The target was a bacterial 50S ribosomal protein L11 methyltransferase.

Target sequence: MTVKALQRALQQRIPNASLCKTSLPLCPSIQLWLLNPDYPQWALDPRDAAALMDEPPYWSFCWASGQVLARYLLDNPALVRDKTLVDFGAGSGVVAIAAKQAGAAVCWALDSDPLALAACAVNANLNQVSLCYASDLDQLPPADIVTLADVFYDADNLPLLAQLKPEFELQIIADSRRKASDFKNFTAHSSVRSHTVPDLDESSEFRQVTIYTQAWSTQR

Starting minibinder sequence: MKDEESKSRYGQFAKLAIGFAYDFVKENAENGDADPEDVRIFLELVEKYKDIVPDSFIVKLLNS

Predicted complex (target, then binder):
């Protein structure tokens, strides 16, 4: 899919919106095609505005947690070098792209939204990396590492942690919303200040992102 | 705090949705083209998502 085709898909949700090539403050080696914040505000009638909330194009943003997780991988290439990594809820693809730049052998962008996977492919090409794509956990080969940025905004996703543990030797979570007690047996690292890109007046308390890691025995 | 946490993600889109609907309704009202159905849908949108956007955003929007 081309960036123009991706932009047309975005416009189905936000008429007259555009994508712009955007540099990331914490990850200057990565550029992404993201929502252009300069679009006209009066282009969306109330019916279209309500429909936006039914299937929000989350992939058109680089969320604060995803940027921090990407920075963490770029700073810690030994964690991913020559490994197979799955980025759960890939969105824009920023984490999977960062993992490839850091030396991962294979990176899977996992997202149930086919437009998110298309965005991942467009952005991977922009950054001259190759990714693998999956829409379902059942399609994944054995992998070493799973990354989860901003997955636990919904508490109903916390049981996922138990389901994923035996499958991956290393789990890396980036989160700004949960308490450390929600991530039992994970090591919490220092919090990092970040921004969602584009920043549409995001609450400052959600800009402090904590990385959590857990290594798991492959005892299967 | 559950609703607070969905606010970072849904909150960005909820702010867009509410703001766009407001601007659309306001522009049409100023042009003499107000549609009561558009106003109703806008008000429903505000009521549905007010808890995941900042109160200051809603107050500023309705006072402008």
């Amino acid at each position: 899919m081309t960036v123009k085709a991706l932009q047309r898909a975005l416009q189905q949700r936000i008429p007259n919106a555009s994508l712009c090539k955007t540099s990331l403050p914490l990850c200057p080696s990565i550029q992404l095609w993201l929502l252009n914040p300069d679009y006209p505000q009066w282009a969306l009638d109330p019916r279209d505005a309500a429909a936006l909330m039914d299937e929000p194009p989350y992939w058109s943003f680089c969320w604060a947690s995803g940027q921090v997780l990407a920075r963490y991988l770029l700073d810690n290439p030994a964690l991913v070098r020559d490994k197979t990594l799955v980025d759960f809820g890939a969105g824009s693809g920023v984490v999977a792209i960062a993992a490839k730049q850091a030396g991962a052998a294979v990176c899977w962008a996992l997202d149930s939204d086919p437009l998110a996977l298309a965005a991942c492919a467009v952005n991977a090409n922009l950054n001259q990396v190759s990714l693998c794509y999956a829409s379902d956990l059942d399609q994944l080969p054995p992998a070493d590492i799973v990354t989860l940025a901003d997955v636990f905004y919904d508490a109903d996703n916390l049981p996922l942690l138990a389901q994923l543990k035996p499958e991956f030797e290393l789990q890396i979570i980036a989160d700004s919303r949960r308490k450390a007690s929600d991530f039992k047996n994970f090591t919490a690292h220092s919090s990092v200040r970040s921004h969602t890109v584009p920043d549409l007046d995001e609450s400052s308390e959600f800009r402090q992102v904590t990385i959590y890691t857990q290594a798991w025995s492959t005892q299967r | 705090m559950k609703d607070e946490e969905s606010k970072s993600r849904y909150g960005q889109f909820a702010k867009l949705a509410i703001g766009f609907a407001y601007d659309f309704v306001k522009e049409n009202a100023e042009n003499g083209d107000a549609d009561p159905e558009d106003v109703r849908i806008f008000l429903e949108l505000v009521e549905k998502y007010k808890d995941i956007v900042p109160d200051s955003f809603i107050v500023k929007l309705l006072n402008s």

All structures and outcomes described here were predicted by computation, and none was tested by experiment.

Once Ser8 to Ala and Lys15 to Ile were introduced into the binder, its predicted interaction with the target persisted essentially unaltered. Ala8 gave up a hydrogen bond to target Arg177, while Ile15 traded a salt bridge with target Asp201 and hydrogen bonds to the nearby backbone for contact with Glu202. The pose shifted, and a new backbone hydrogen bond between binder Phe20 and target Leu44 may have offset these losses. The starting design remained the incumbent.

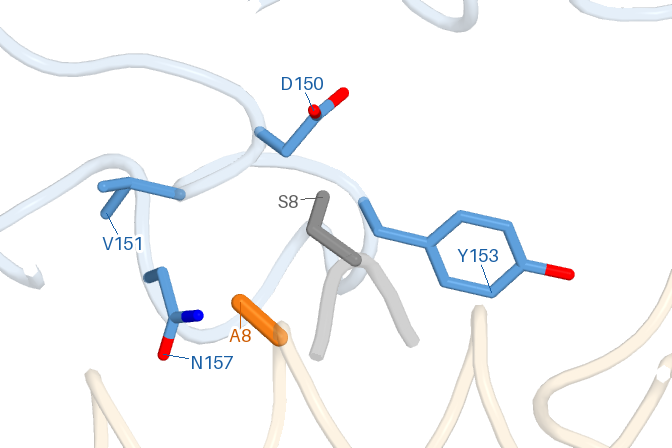
Ser8 to Ala near target Asp150 and Tyr153, with the old binder laid onto the new pose, the old side chain in gray, the new in orange and target residues in blue. These views use one predicted model apiece and draw its polar contacts as dashes; the discussion ignores those that don't recur across predictions.

Engineered into the incumbent, Phe13 to Met and Leu16 to Trp greatly tightened predicted binding. Both lay in the binder's second helix. Leu16 had touched target Phe61 and Leu200, whereas Trp16, in a shifted pose, reached Ile14, Leu35, Tyr39, Leu44, Leu52 and Leu200. Met13 kept most of the phenylalanine's partners, including target Tyr58, Phe61 and Trp63. The large indole probably filled a hydrophobic pocket more completely, although neither substitution was tested alone. This candidate became the incumbent.

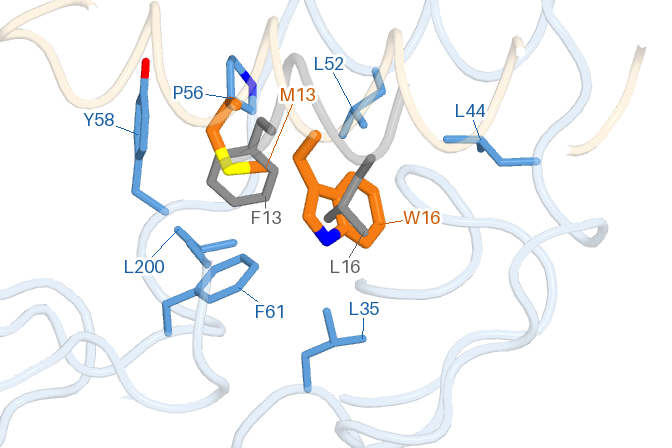
Phe13 to Met and Leu16 to Trp among target Leu35, Leu44, Leu52, Tyr58, Phe61 and Leu200.

In the variant carrying Trp16 to Glu and Glu27 to Leu, the binder's modelled hold on the target was far weaker. Leu27 still met target Trp42, but Glu16 retained only Leu200 of the target pocket. Placing a small, charged side chain in those nonpolar surroundings was the likelier cause, and the pair was discarded.

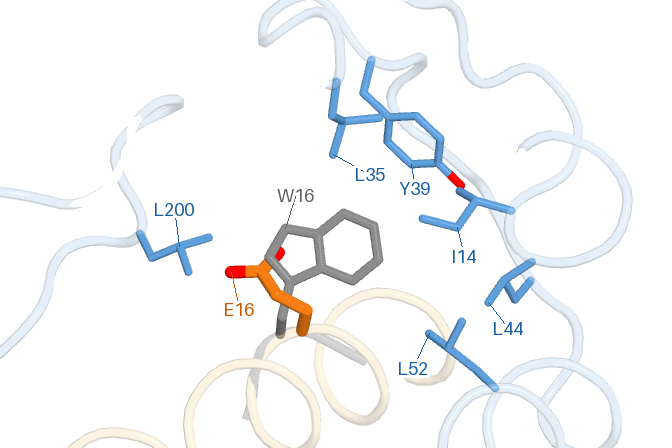
Trp16 to Glu among target Ile14, Leu35, Tyr39, Leu44, Leu52 and Leu200.

With Tyr10 to Glu and Phe24 to Tyr in place, the computed interaction stayed about the same, and neither was kept. Glu10 only grazed target Met53 and Tyr58, whereas the tyrosine had rested on Met53 and Pro56. Tyr24 lost target Trp42 but held Leu44, Asp45 and Pro46, suggesting that either aromatic ring could serve there.

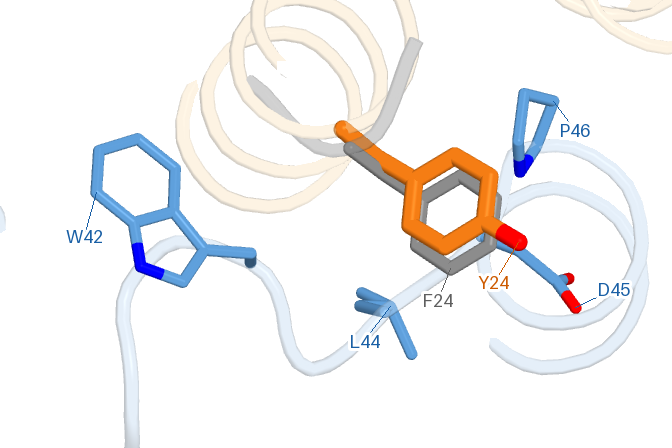
Phe24 to Tyr beside target Trp42, Leu44, Asp45 and Pro46.

Built into the incumbent, Glu27 to Asn and Asp38 to Tyr preserved predicted binding. Asn27 stayed against target Trp42. In the third helix, Tyr38 added a hydrogen bond to target Asp45 and contact with Arg47 while keeping Pro46. These additions brought no evident benefit, and the incumbent stood.

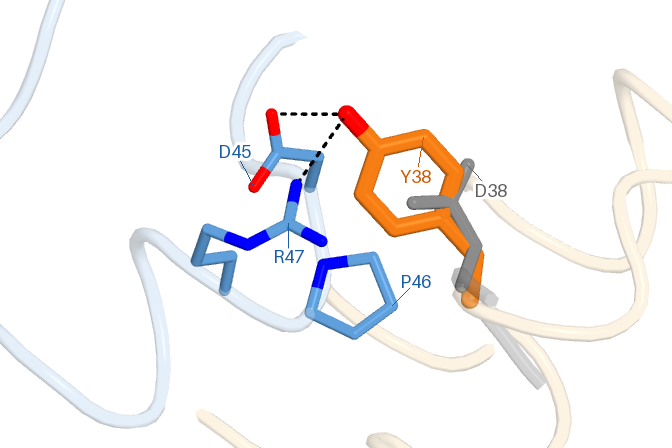
Asp38 to Tyr beside target Asp45, Pro46 and Arg47.

In the candidate combining Gln12 to Pro with Phe24 to Tyr, the predicted hold was weaker. Pro12 still touched target Trp63, but Tyr24 lost target Trp42 and Leu44, and binder Trp16 also parted from Leu44. Because Tyr24 had been tolerated earlier, distortion of the second helix by proline was the more plausible explanation.

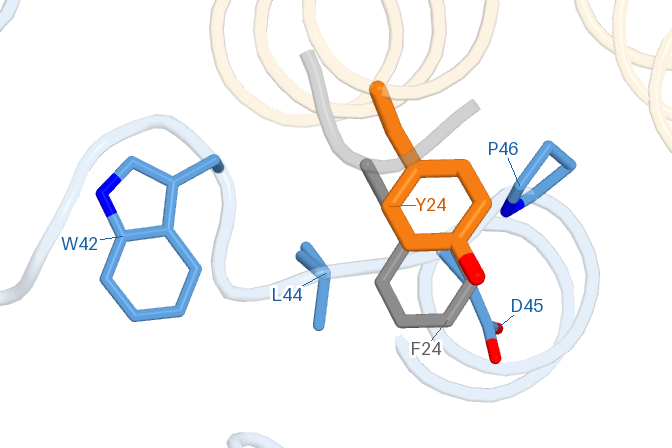
Phe24 to Tyr with target Trp42, Leu44, Asp45 and Pro46.

Once Arg9 to Ala and Phe24 to Leu were introduced, the modelled interaction weakened sharply. Ala9 remained against target Tyr58 and Trp63, while Leu24 kept target Asp45 but lost Trp42, Leu44 and Pro46. Leucine apparently covered this surface less well than a flat ring, though shortening binder residue 9 may also have contributed.

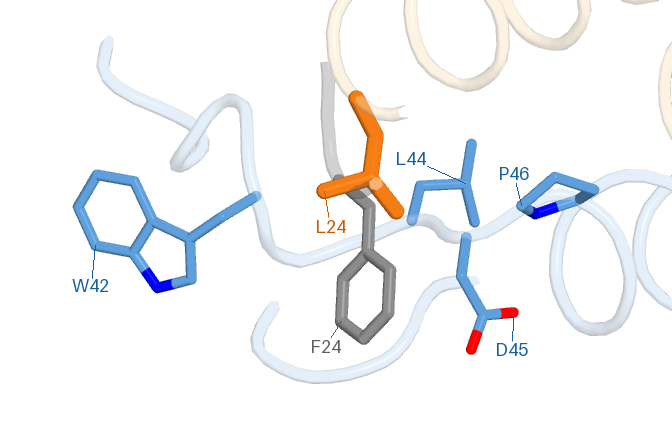
Phe24 to Leu beside target Trp42, Leu44, Asp45 and Pro46.

Placed in the incumbent, Arg9 to Pro and Glu27 to Tyr left predicted binding much as it was, and were not retained. Pro9 kept target Tyr58 and Trp63 and added Tyr153, while Tyr27 lay against target Trp42. Proline was probably tolerated because position 9 began the helix, where its missing amide hydrogen would matter little.

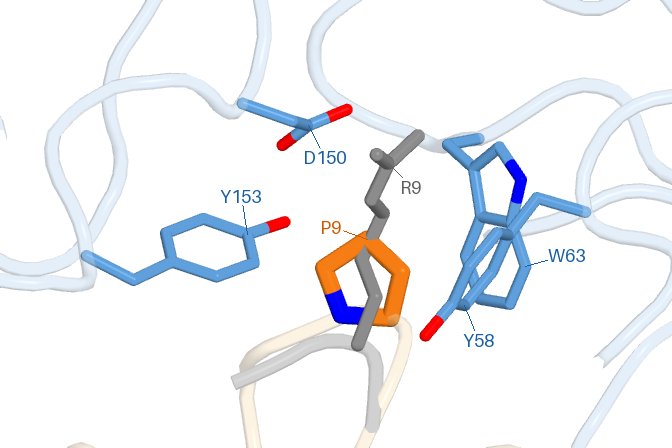
Arg9 to Pro among target Tyr58, Trp63, Asp150 and Tyr153.

In the Arg9 to Gln and Phe20 to Leu variant, the computed hold was essentially unchanged, so the incumbent stayed. Gln9 kept the arginine's aromatic neighbours and formed a hydrogen bond to target Asp150. Leu20 lost target Pro40 but still met Tyr39, Gln41 and Leu44, so a smaller hydrophobic residue seemed adequate there.

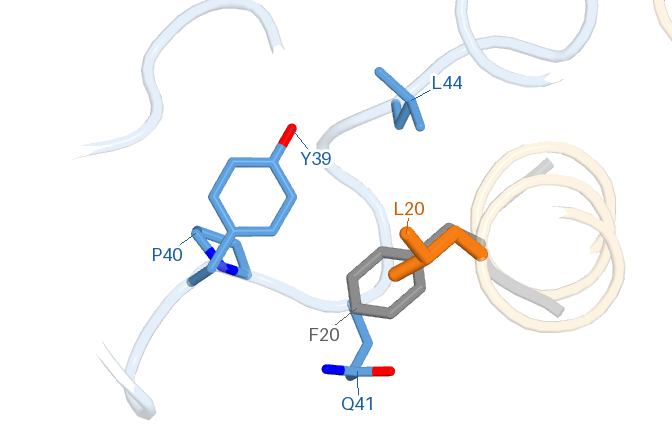
Phe20 to Leu beside target Tyr39, Pro40, Gln41 and Leu44.

After Glu5 to Thr and Ser8 to Ala were introduced, the predicted interaction remained comparable. Glu5, in the first helix, had lacked a steady partner, whereas Thr5 reached target Tyr58. In the following loop, Ala8 kept target Tyr153 and picked up Phe206 as binder Lys7 released it. Even with new contacts from binder Met1, the candidate did not displace the incumbent.

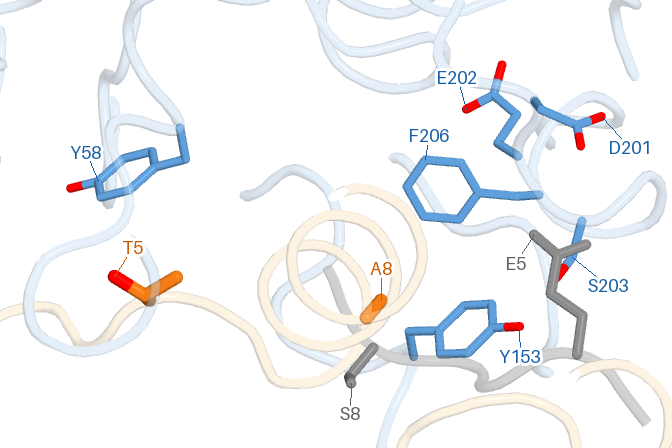
Glu5 to Thr and Ser8 to Ala near target Tyr58, Tyr153 and Phe206.

Engineered into the incumbent, Glu5 to Gln and Ser8 to Ala maintained modelled binding. Gln5 touched target Gly89 and formed a hydrogen bond to the backbone of Ala149, and Ala8 again met target Tyr153 and Phe206. Contacts near the binder's amino terminus thus appeared readily exchangeable, and neither substitution was kept.

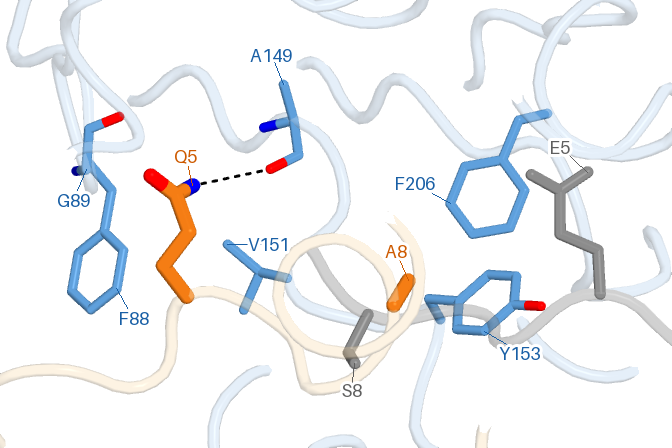
Glu5 to Gln and Ser8 to Ala near target Gly89, Ala149, Tyr153 and Phe206, with the old binder laid onto the new pose.

In the candidate bearing Phe20 to Tyr and Tyr49 to Phe, the expected hold was about the same. Tyr20 met the same target residues as before, and Phe49, in the third helix, stayed on target Met53. A ring hydroxyl seemed to matter little at either site, and the incumbent was retained.

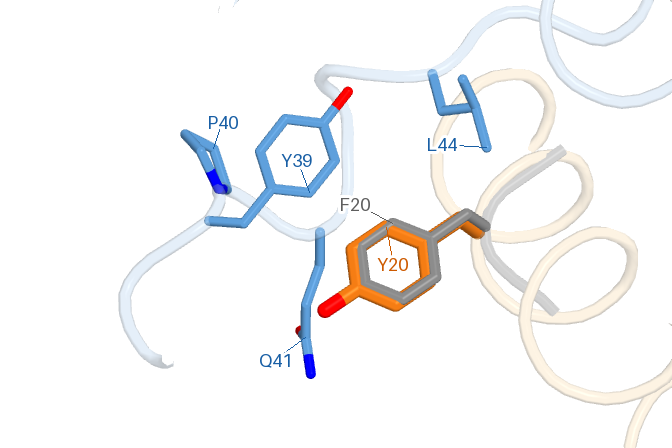
Phe20 to Tyr beside target Tyr39, Pro40, Gln41 and Leu44.

Once Gln12 to Phe and Glu27 to Pro were introduced, the predicted interaction became far weaker. Phe12 added target Phe61 and Thr196, but Pro27 lost target Trp42, and binder Trp16 lost target Tyr39 and Leu44. Proline may have disturbed the helix, or the new ring may have displaced the tryptophan; the pairing could not separate these possibilities.

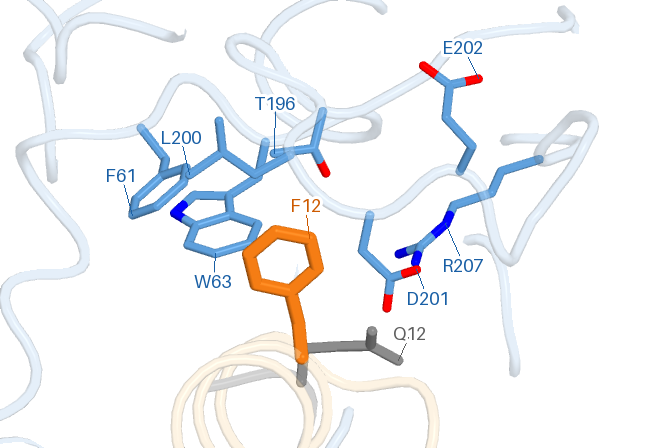
Gln12 to Phe near target Phe61, Trp63 and Thr196.

Built into the incumbent, Glu5 to Asp and Arg9 to Glu loosened computed binding. Asp5 merely brushed target Arg177, while Glu9 brought a negative charge close to target Asp150. Binder Trp16 again lost target Tyr39 and Leu44. Charge repulsion was a reasonable inference, since the similarly sized but neutral glutamine had been tolerated at position 9.

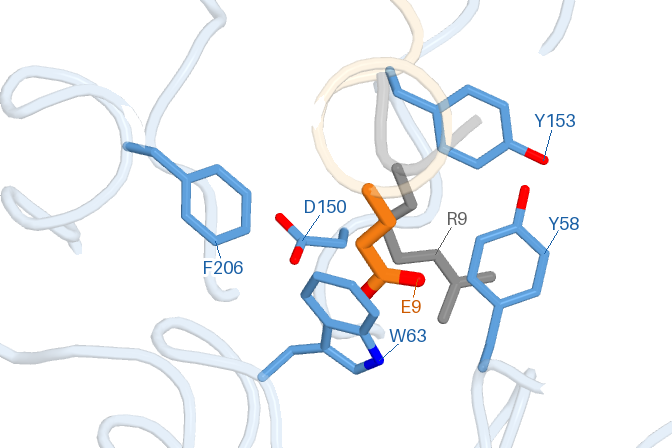
Arg9 to Glu among target Tyr58, Trp63 and Asp150.

In the Glu5 to Asp and Ala14 to Tyr variant, the modelled hold was much weaker. Asp5 had no stable partner. Tyr14 touched target Met53 as the alanine had, but binder Tyr10 and Met13 both lost that methionine, suggesting that the bulky ring crowded a closely fitted part of the helix face.

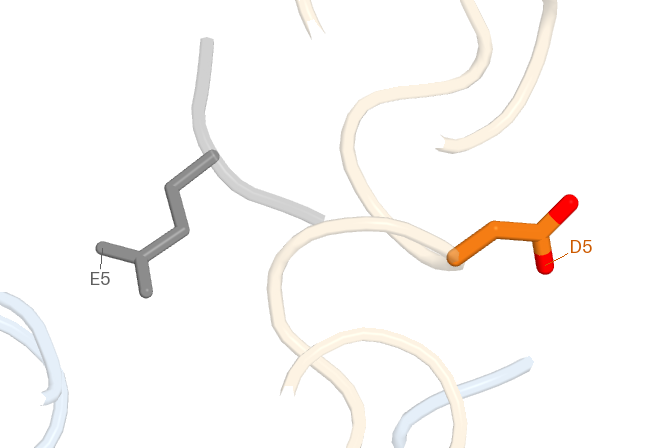
Glu5 to Asp, with the old binder laid onto the new pose and no target residue near enough to be drawn.

With Asp23 to His and Glu27 to His introduced, the predicted interaction strengthened, and this candidate became the incumbent. His23 and His27, late in the second helix, kept target Gln41 and Trp42 respectively, and binder Gln12 gained target Glu202. These contacts did little to explain the gain. Imidazole rings may have suited the amide and indole better than carboxylates did, or removing negative charge may have helped.

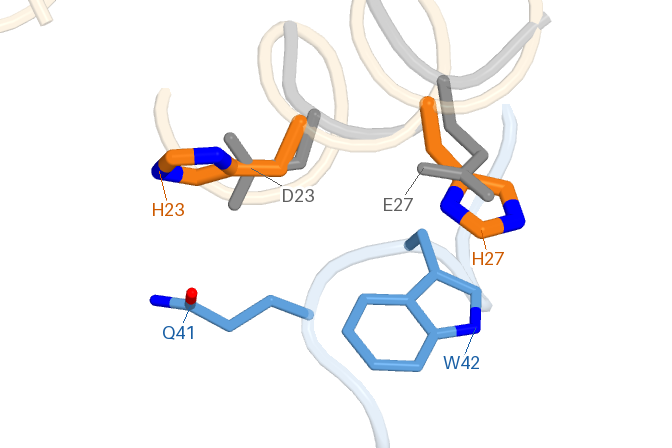
Asp23 to His and Glu27 to His beside target Gln41 and Trp42.

Engineered into this new incumbent, Ser8 to Arg and Phe24 to Leu loosened predicted binding. Arg8 formed salt bridges with target Asp150 and Glu202, while binder Arg9 lost Asp150. Leu24 once more failed to reach target Leu44 and Pro46. Both candidates containing Leu24 had now fared worse, which pointed to a preference for an aromatic ring without isolating it.

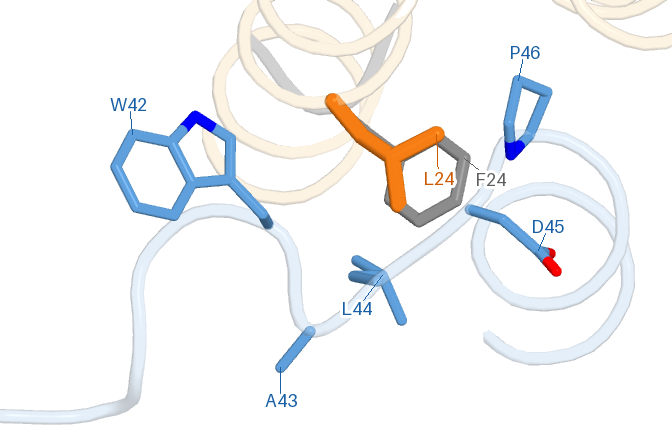
Phe24 to Leu near target Trp42, Ala43, Leu44, Asp45 and Pro46.

The best design overall carried Phe13 to Met, Leu16 to Trp, Asp23 to His and Glu27 to His, and was predicted to bind far better than the starting design, through a confidently modelled interface.

Final sequence: MKDEESKSRYGQMAKWAIGFAYHFVKHNAENGDADPEDVRIFLELVEKYKDIVPDSFIVKLLNS

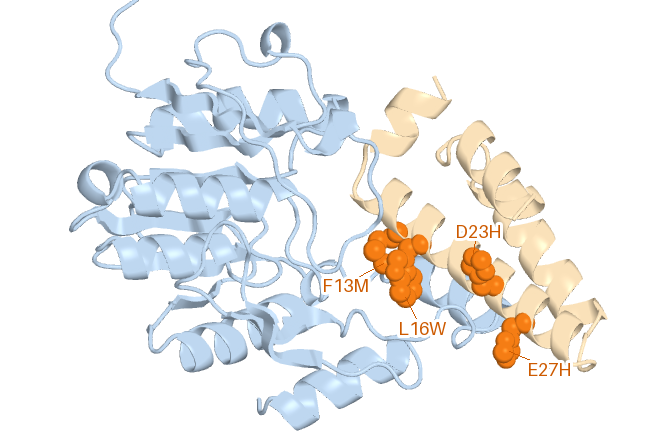
The final complex, with the target in pale blue, the binder in pale orange and side chains differing from the start as orange spheres.

Taken together, the predictions favored an interface carried by the binder's second helix, with the third helix resting alongside on target Pro46, Ala50 and Met53. They favored tryptophan at binder position 16, in the hydrophobic pocket around target Leu35, Tyr39 and Leu52, paired with methionine at 13 against target Tyr58, Phe61 and Trp63. The preferred binder also had a small residue at 14 facing target Met53, a hydrophobic or aromatic one at 20, an aromatic ring at 24 over target Leu44 and Pro46, and histidines together at 23 and 27. Extra contacts from binder positions 5, 8 and 38 brought no predicted gain. The features to avoid, each inferred from paired substitutions, were acidic residues at 9 or 16, bulk at 14, leucine at 24, proline within the second helix beyond its start, and possibly phenylalanine at 12.